Side-chain swaps in a nanobody against a Thermoprotei ferredoxin

A serine flanked by two isoleucines sits on a helix of the target, a ferredoxin from Thermoprotei. Around it lie an acidic strand, glycine-containing loops and a second helix bearing a methionine. The binder is a nanobody, numbered sequentially along its chain, as is the target. All structures and effects here are computed, and none has been confirmed by experiment.

Target sequence: MVKYKVSIDKDTCIGDGICISICPEVFEFDDEGKARIVEKYREEGKEYTGLVDASGELEDCLNQSEAMCPTQAIKLFKLE

Starting nanobody: QVQLVESGGGLVQAGGSLRLSCTASGRTDSIYVVAWFRQAPGKERDRVSAITWRGGITWYHDSVKGRFTISRDNAKNTVYLQMNSLKPEDTAVYYCAATVILDYPPAKPYEYWGQGTQVTVSS

A model of the two together, with the target as the first chain:
């Protein structure tokens, strides 16, 4: 189990939905059609930053979402 | 490669309904997101709805929410846009577009487009 801080740069996000398609447990559409963090994983008061304890398929889809993002709007940071 | 073909456009009176179809062919196993865009004369092309290919997660622009429904039939490689309670303001050429992952990474957003289908809503 690895703890990740996940952030989305809303200004560079182009709203293509790719990360939502890849990792719907973590990402959803916001009202503008851009990606945001689902409520379960949000840091308090934050829509575009979250903390996710991930392993297996969840860890895989998080990393794939960062890699596939067209504008590199999604960033993952491993925490200890 | 992915090819997209729209159908179902036409002329309809205000308050009426139309159902648009977008049928995909080619490398359809690589489609991740499909969206409907529309472009009215003299206007920019705007995204009105999107659906993830797997999972069926949808998004709607506020101007169509509650009136339009996007859905998919992956067995037929087809995405639908059910348009109800149409208004003259909905008059536009409607395009389907797809985000496809053929090469790893990054994805090219909405790289594939159909030729468009005209929707005209008369008052």
């Amino acid at each position: 189990m690895v703890k990740y801080k996940v952030s989305i740069d809303k200004d560079t996000c182009i709203g293509d939905g790719i990360c939502i398609s890849i990792c719907p447990e973590v990402f959803e559409f916001d009202d503008e059609g851009k990606a945001r963090i689902v409520e379960k994983y949000r840091e308090e008061g934050k829509e575009y930053t979250g903390l996710v304890d991930a392993s297996g398929e969840l860890e895989d889809c998080l990393n794939q979402s960062e890699a596939m993002c067209p504008t590199q709007a999604i960033k993952l940071f491993k925490l200890e | 490669q992915v090819q997209l073909v729209e159908s179902g456009g036409g002329l309809v009176q205000a308050g009426g309904s139309l159902r648009l179809s977008c049928t995909a062919s080619g490398r359809t196993d690589s489609i991740y997101v499909v969206a409907w865009f529309r472009q009215a004369p003299g206007k920019e092309r705007d995204r009105v709805s999107a659906i993830t290919w797997r999972g069926g997660i949808t998004w709607y622009h506020d101007s169509v929410k509650g009136r339009f429904t996007i859905s998919r039939d992956n067995a037929k490689n087809t995405v639908y846009l059910q348009m109800n309670s149409l208004k003259p303001e909905d008059t536009a050429v409607y395009y389907c577009a797809a985000t496809v992952i053929l090469d790893y990474p990054p994805a090219k957003p909405y790289e594939y487009w159909g030729q468009g289908t005209q929707v005209t809503v008369s008052s």

The nanobody's CDR1 loop meets the target's Ile18, Ser21 and Ile22, CDR2 lies along Ile20 and Phe29, and CDR3 reaches Asp16, Met68 and Pro70. Each design swaps binder residues in the template, the best sequence so far, and is compared with it.

The first design, with serine in place of Tyr32, phenylalanine in place of Trp59 and valine in place of Ala107, is predicted to bind worse. It has no reliable binding arrangement. In the template, Tyr32 covers the target's Ile18, Ser21 and Ile22, which serine is probably too small to do. Trp59 donates a hydrogen bond to the backbone of target Asp31, which phenylalanine cannot. Neither loss is tested separately.

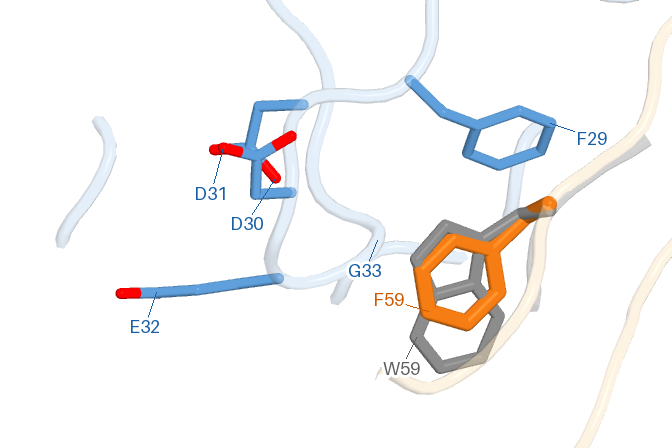
Phenylalanine (orange) in place of Trp59 (gray), beside target residues Phe29 to Gly33 (blue). Here and below, any dashes link polar atoms that lie close in one sampled model; the discussion ignores those that don't recur across predictions.

With leucine in place of Pro109, predicted affinity falls sharply. The proline rests against the target's Ile14, Asp16 and Pro70, while the variant finds no dependable placement. Proline restricts its backbone, so CDR3 may need that restraint in this sequence context.

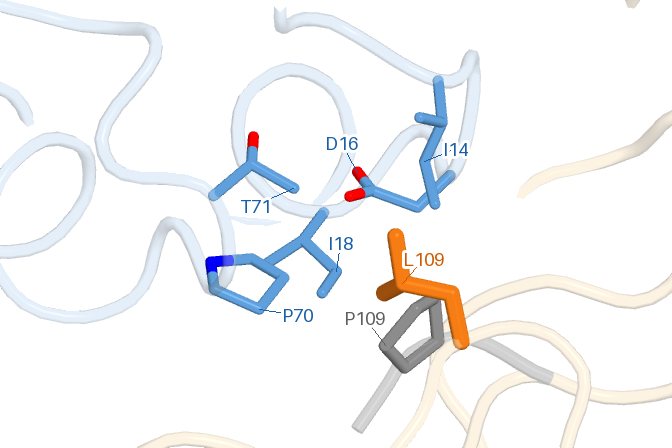
Leucine in place of Pro109, near the target's Ile14, Asp16 and Pro70.

Arginine in place of Thr52, tryptophan in place of Ile57 and asparagine in place of Pro106 are predicted to destabilize the complex severely. Thr52 and Ile57 both lie against target Ile20, and Pro106 against target Pro70. The docking becomes uncertain, so crowding by the two larger side chains is only a possible explanation.

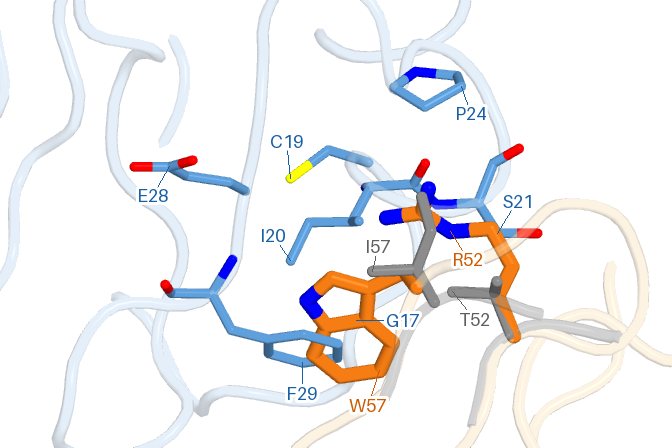
Tryptophan in place of Ile57 and arginine in place of Thr52, overlaid on the template's pose near target Ile20, Ser21 and Phe29.

For serine in place of Val33, glycine in place of Ala107 and valine in place of Pro109, the predicted effect is strongly negative. No trustworthy complex emerges. The swaps remove nonpolar surface that faced the target's Gly17 and Ile18, and may also loosen CDR3.

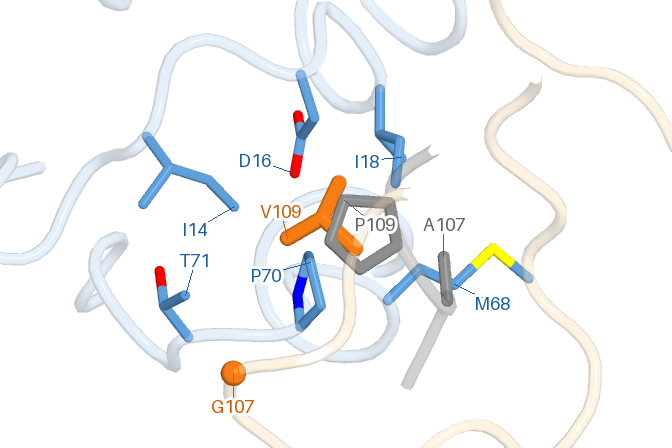
Valine in place of Pro109 and glycine in place of Ala107, near the target's Asp16, Ile18, Met68 and Pro70.

A design with leucine in place of Val33, isoleucine in place of Pro109 and phenylalanine in place of Tyr110 is predicted to bind far worse. All three original residues touch target Asp16. The replacements are nonpolar too, but with the binder's position unresolved, the contacts cannot identify a cause.

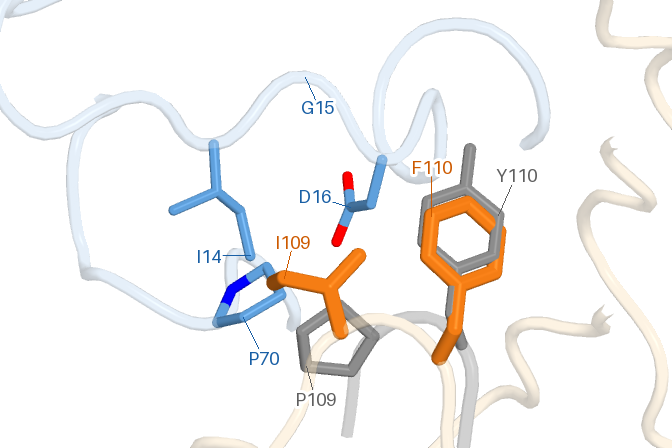
Isoleucine in place of Pro109 and phenylalanine in place of Tyr110, overlaid on the template's pose near target Ile14, Asp16 and Pro70.

Predicted affinity falls steeply with asparagine in place of Tyr32, arginine in place of Trp59 and tyrosine in place of Ile101. The model cannot settle on a complex. Tyr32 and Ile101 both cover the target's Ile18 and Ile22, a nonpolar patch that more polar replacements may suit poorly. Arginine could complement the acidic strand, but gives up the ring lying on target Phe29.

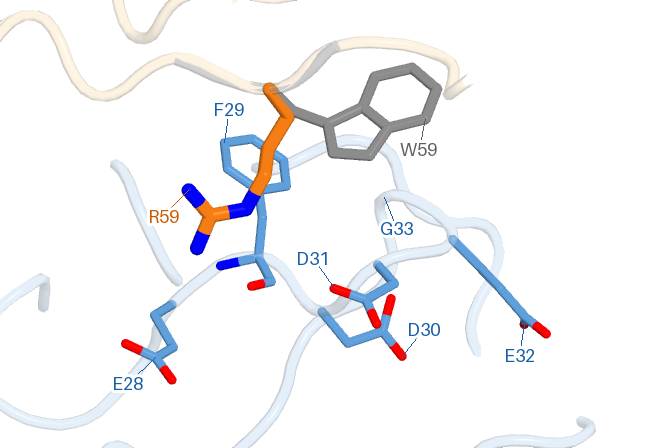
Arginine in place of Trp59, overlaid on the template's pose beside target Glu28 to Gly33.

Lysine in place of Thr99 is predicted to destabilize the complex. The threonine touches target Ile18, whereas the lysine meets target Ala67, with the nanobody docked differently. A long, charged side chain may be hard to accommodate against the isoleucine. The starting sequence is still the template.

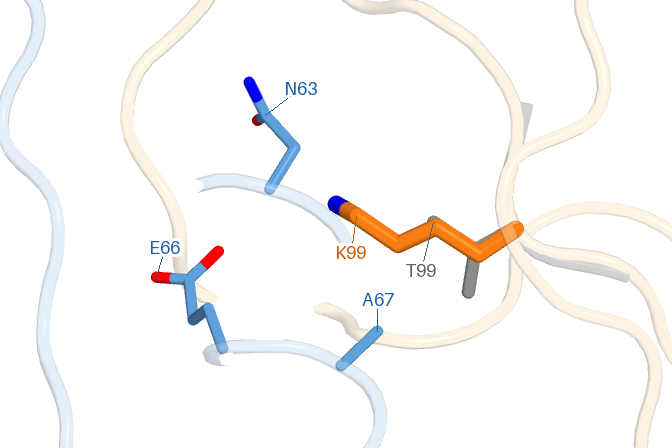
Lysine in place of Thr99 near target Asn63, Glu66 and Ala67, with the old binder overlaid on the new pose.

Methionine in place of Tyr32, methionine in place of Trp53 and aspartate in place of Ile57 are predicted to stabilize the complex. Met32 gives up target Ile18 but keeps Ile22 and the backbone hydrogen bond to Ser21. Trp53 had no lasting contact, but the backbones of Met53 and its neighbor Arg54 now bond to that serine too. Asp57 retains the target's Ile20 and Phe29, adds Glu28 and hydrogen bonds to the Phe29 backbone. CDR2 seems better seated, though the credit cannot be divided. This design becomes the template.

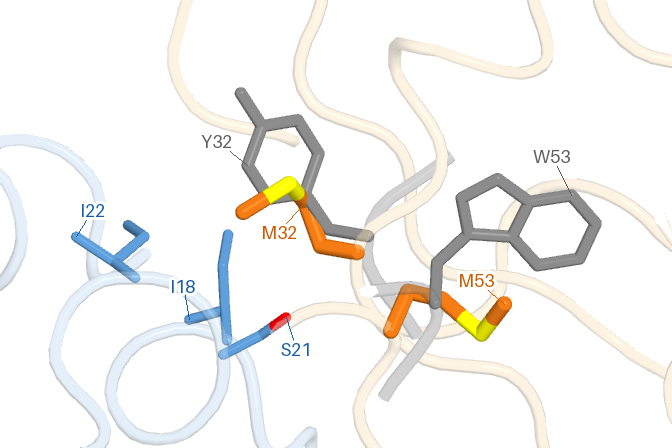
Methionines in place of Tyr32 and Trp53, beside the target's Ile18, Ser21 and Ile22.

With tryptophan in place of Met53, isoleucine in place of Asp57 and lysine in place of Pro106, the predicted effect is negative. The two reversions come with the loss of CDR2's new bonds to target Ser21 and Phe29, supporting the idea that those bonds matter. Lys106 only grazes the region around target Pro70, whereas the template's proline rests on Ile18, so it may contribute as well.

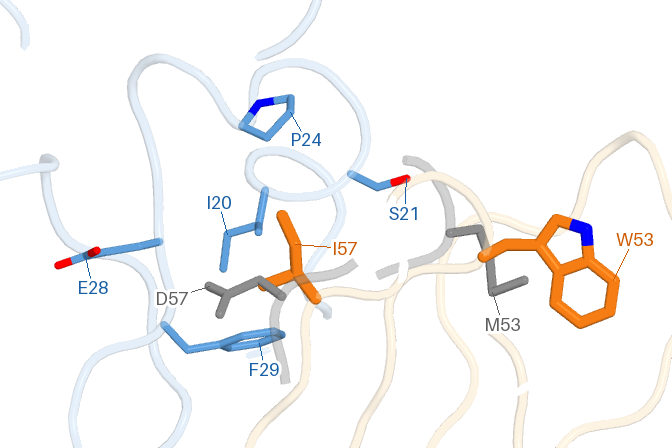
Isoleucine in place of Asp57 and tryptophan in place of Met53, near target Ser21, Glu28 and Phe29.

Histidine in place of Arg54, asparagine in place of Gly55 and leucine in place of Ile101 give a design predicted to bind worse. His54 scarcely reaches target Ser21 and loses the backbone bond. Leu101 keeps the target's Ile22 and Met68 but lets go of Ile18. Closer contact between Asn55 and target Pro24 apparently does not compensate.

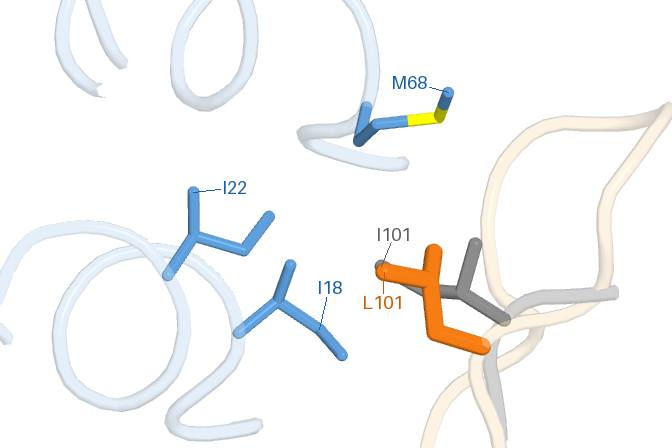
Leucine in place of Ile101, facing the target's Ile18, Ile22 and Met68.

Predicted affinity rises with leucine in place of Pro106, leucine in place of Pro109 and glutamate in place of Tyr110. Leu106 and Glu110 make no persistent contact, giving up the target's Ile18 and Asp16 respectively. Position 109 moves from target Ile14 and Asp16 to the nonpolar group of Ile18, Met68 and Pro70, and the binder's Ala107 takes over from Pro105 against Met68. Leu109 alone was strongly unfavorable in the starting sequence, so its fit probably depends on the accompanying or earlier swaps. All three carry forward into the template.

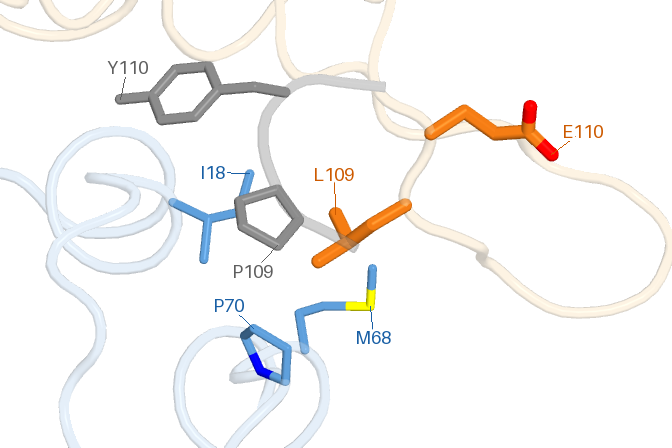
Leucine in place of Pro109 and glutamate in place of Tyr110, with target Ile18, Met68 and Pro70 and the old binder overlaid on the new pose.

For glutamate in place of Pro105, the predicted effect is positive. Neither residue holds a steady contact with the target, so the contacts leave the gain unexplained. An indirect effect on the shape of CDR3 is possible. Glu105 joins the template.

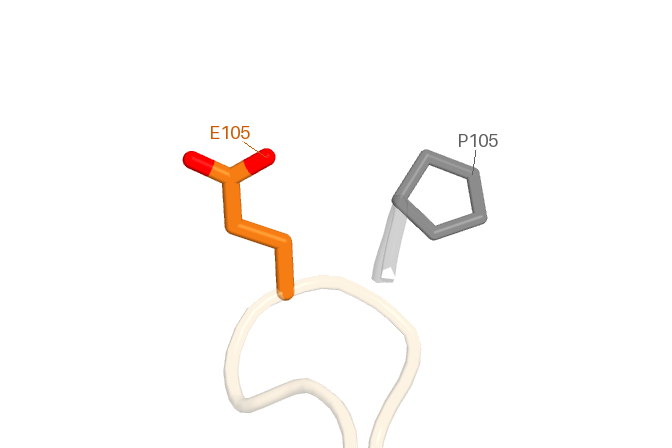
Glutamate in place of Pro105, with the old binder overlaid on the new pose and no target residue close enough to draw.

Leucine in place of Thr52, serine in place of Arg54 and tryptophan in place of Asp57 are predicted to destabilize the complex greatly. No credible docking remains. In the template, Thr52 fits against the target's Ile20, Ser21 and Phe29, Arg54 bonds to Ser21 and the Ile22 backbone, and Asp57 to the Phe29 backbone. Enlarging positions 52 and 57 together again fares badly, suggesting limited room.

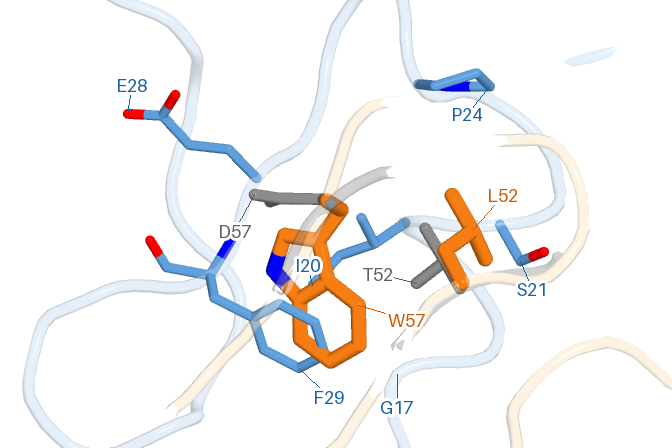
Tryptophan in place of Asp57 and leucine in place of Thr52, overlaid on the template's pose near target Ile20, Ser21 and Phe29.

With threonine in place of Arg54, phenylalanine in place of Trp59 and valine in place of Ala107, predicted affinity falls. Thr54 still bonds to target Ser21, but no longer to Ile22. Phe59 covers the same residues as tryptophan without bonding to the backbone of target Asp31, while Val107 stays on target Met68. Met53 also loses its bond to the serine, so weaker polar anchoring is a plausible cause.

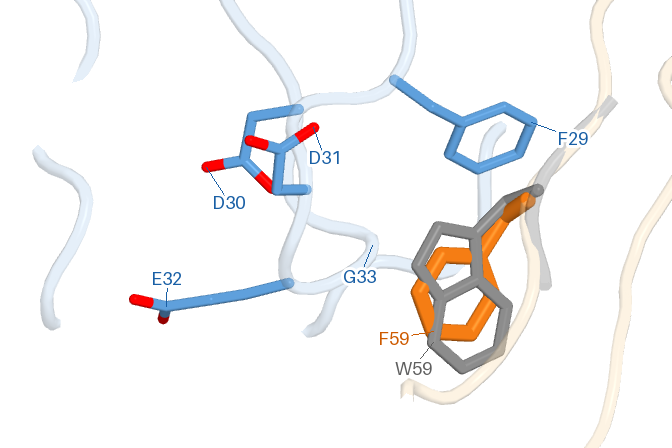
Phenylalanine in place of Trp59, against the target's Phe29 to Gly33.

Leucine in place of Ile101, this time alone, is predicted to bind worse. Isoleucine spans the target's Ile18, Ile22 and Met68, but leucine holds only Met68. Elsewhere, Met53 loses its bond to target Ser21 and Leu109 leaves target Pro70. The two side chains are isomers, so the branch close to isoleucine's backbone probably matters for the fit.

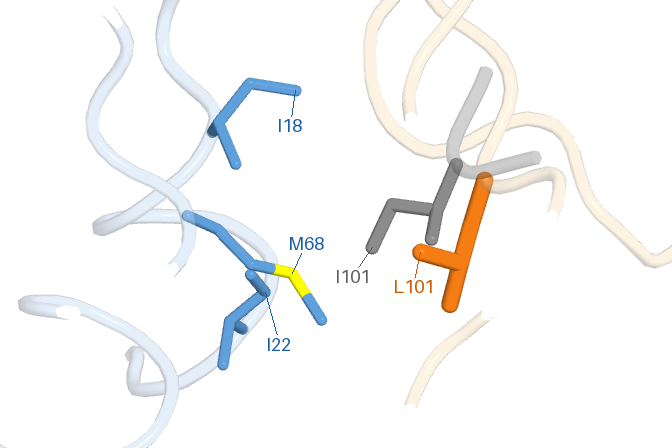
Leucine in place of Ile101, beside target Ile18, Ile22 and Met68.

The predicted effect of asparagine in place of Met53, isoleucine in place of Asp57 and valine in place of Asp103 is strongly negative. The backbone bonds from positions 53 and 54 to target Ser21 disappear. Ile57 touches the target's Ile20, Pro24 and Phe29, but its side chain cannot hydrogen bond. Position 103 makes little contact either way. A new bond from Tyr104 to target Gln64 seems insufficient to offset the losses.

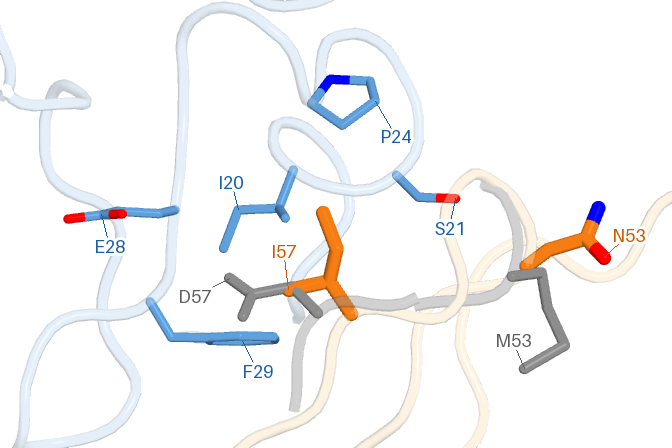
Isoleucine in place of Asp57 and asparagine in place of Met53, near target Ile20, Ser21, Pro24 and Phe29.

The best design is the template carrying Met32, Met53, Asp57, Glu105, Leu106, Leu109 and Glu110. It is predicted to bind far better than the start, with a confidently modelled interface.

Final nanobody: QVQLVESGGGLVQAGGSLRLSCTASGRTDSIMVVAWFRQAPGKERDRVSAITMRGGDTWYHDSVKGRFTISRDNAKNTVYLQMNSLKPEDTAVYYCAATVILDYELAKLEEYWGQGTQVTVSS

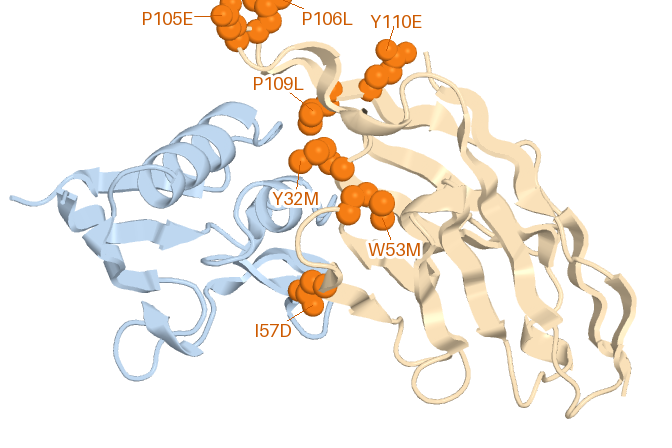
The final complex, with the target pale blue, the binder pale orange and side chains that differ from the start as orange spheres.

Against this target, the predictions favor nonpolar cover of Ile18, Ile22, Met68 and Pro70. The binder supplies it through isoleucine at 101, methionine at 32 and, in the altered CDR3, leucine at 109. They also favor hydrogen bonds to target Ser21 from the backbones of Met32, Met53 and Arg54. Further bonds reach the target's own backbone: Asp57 to Phe29, Trp59 to Asp31, Arg54 to Ile22 and framework Arg47 to Gly15 and Gly33. Glutamate is preferred over proline at 105, for no evident reason.

The predictions argue against leucine at 101, lysine at 99 and replacing Pro109 in the otherwise unchanged starting loop. Bulky residues at 52 and 57, small polar ones at 32 and replacements for Arg54 or Trp59 also look unfavorable, although these were tested only alongside other swaps.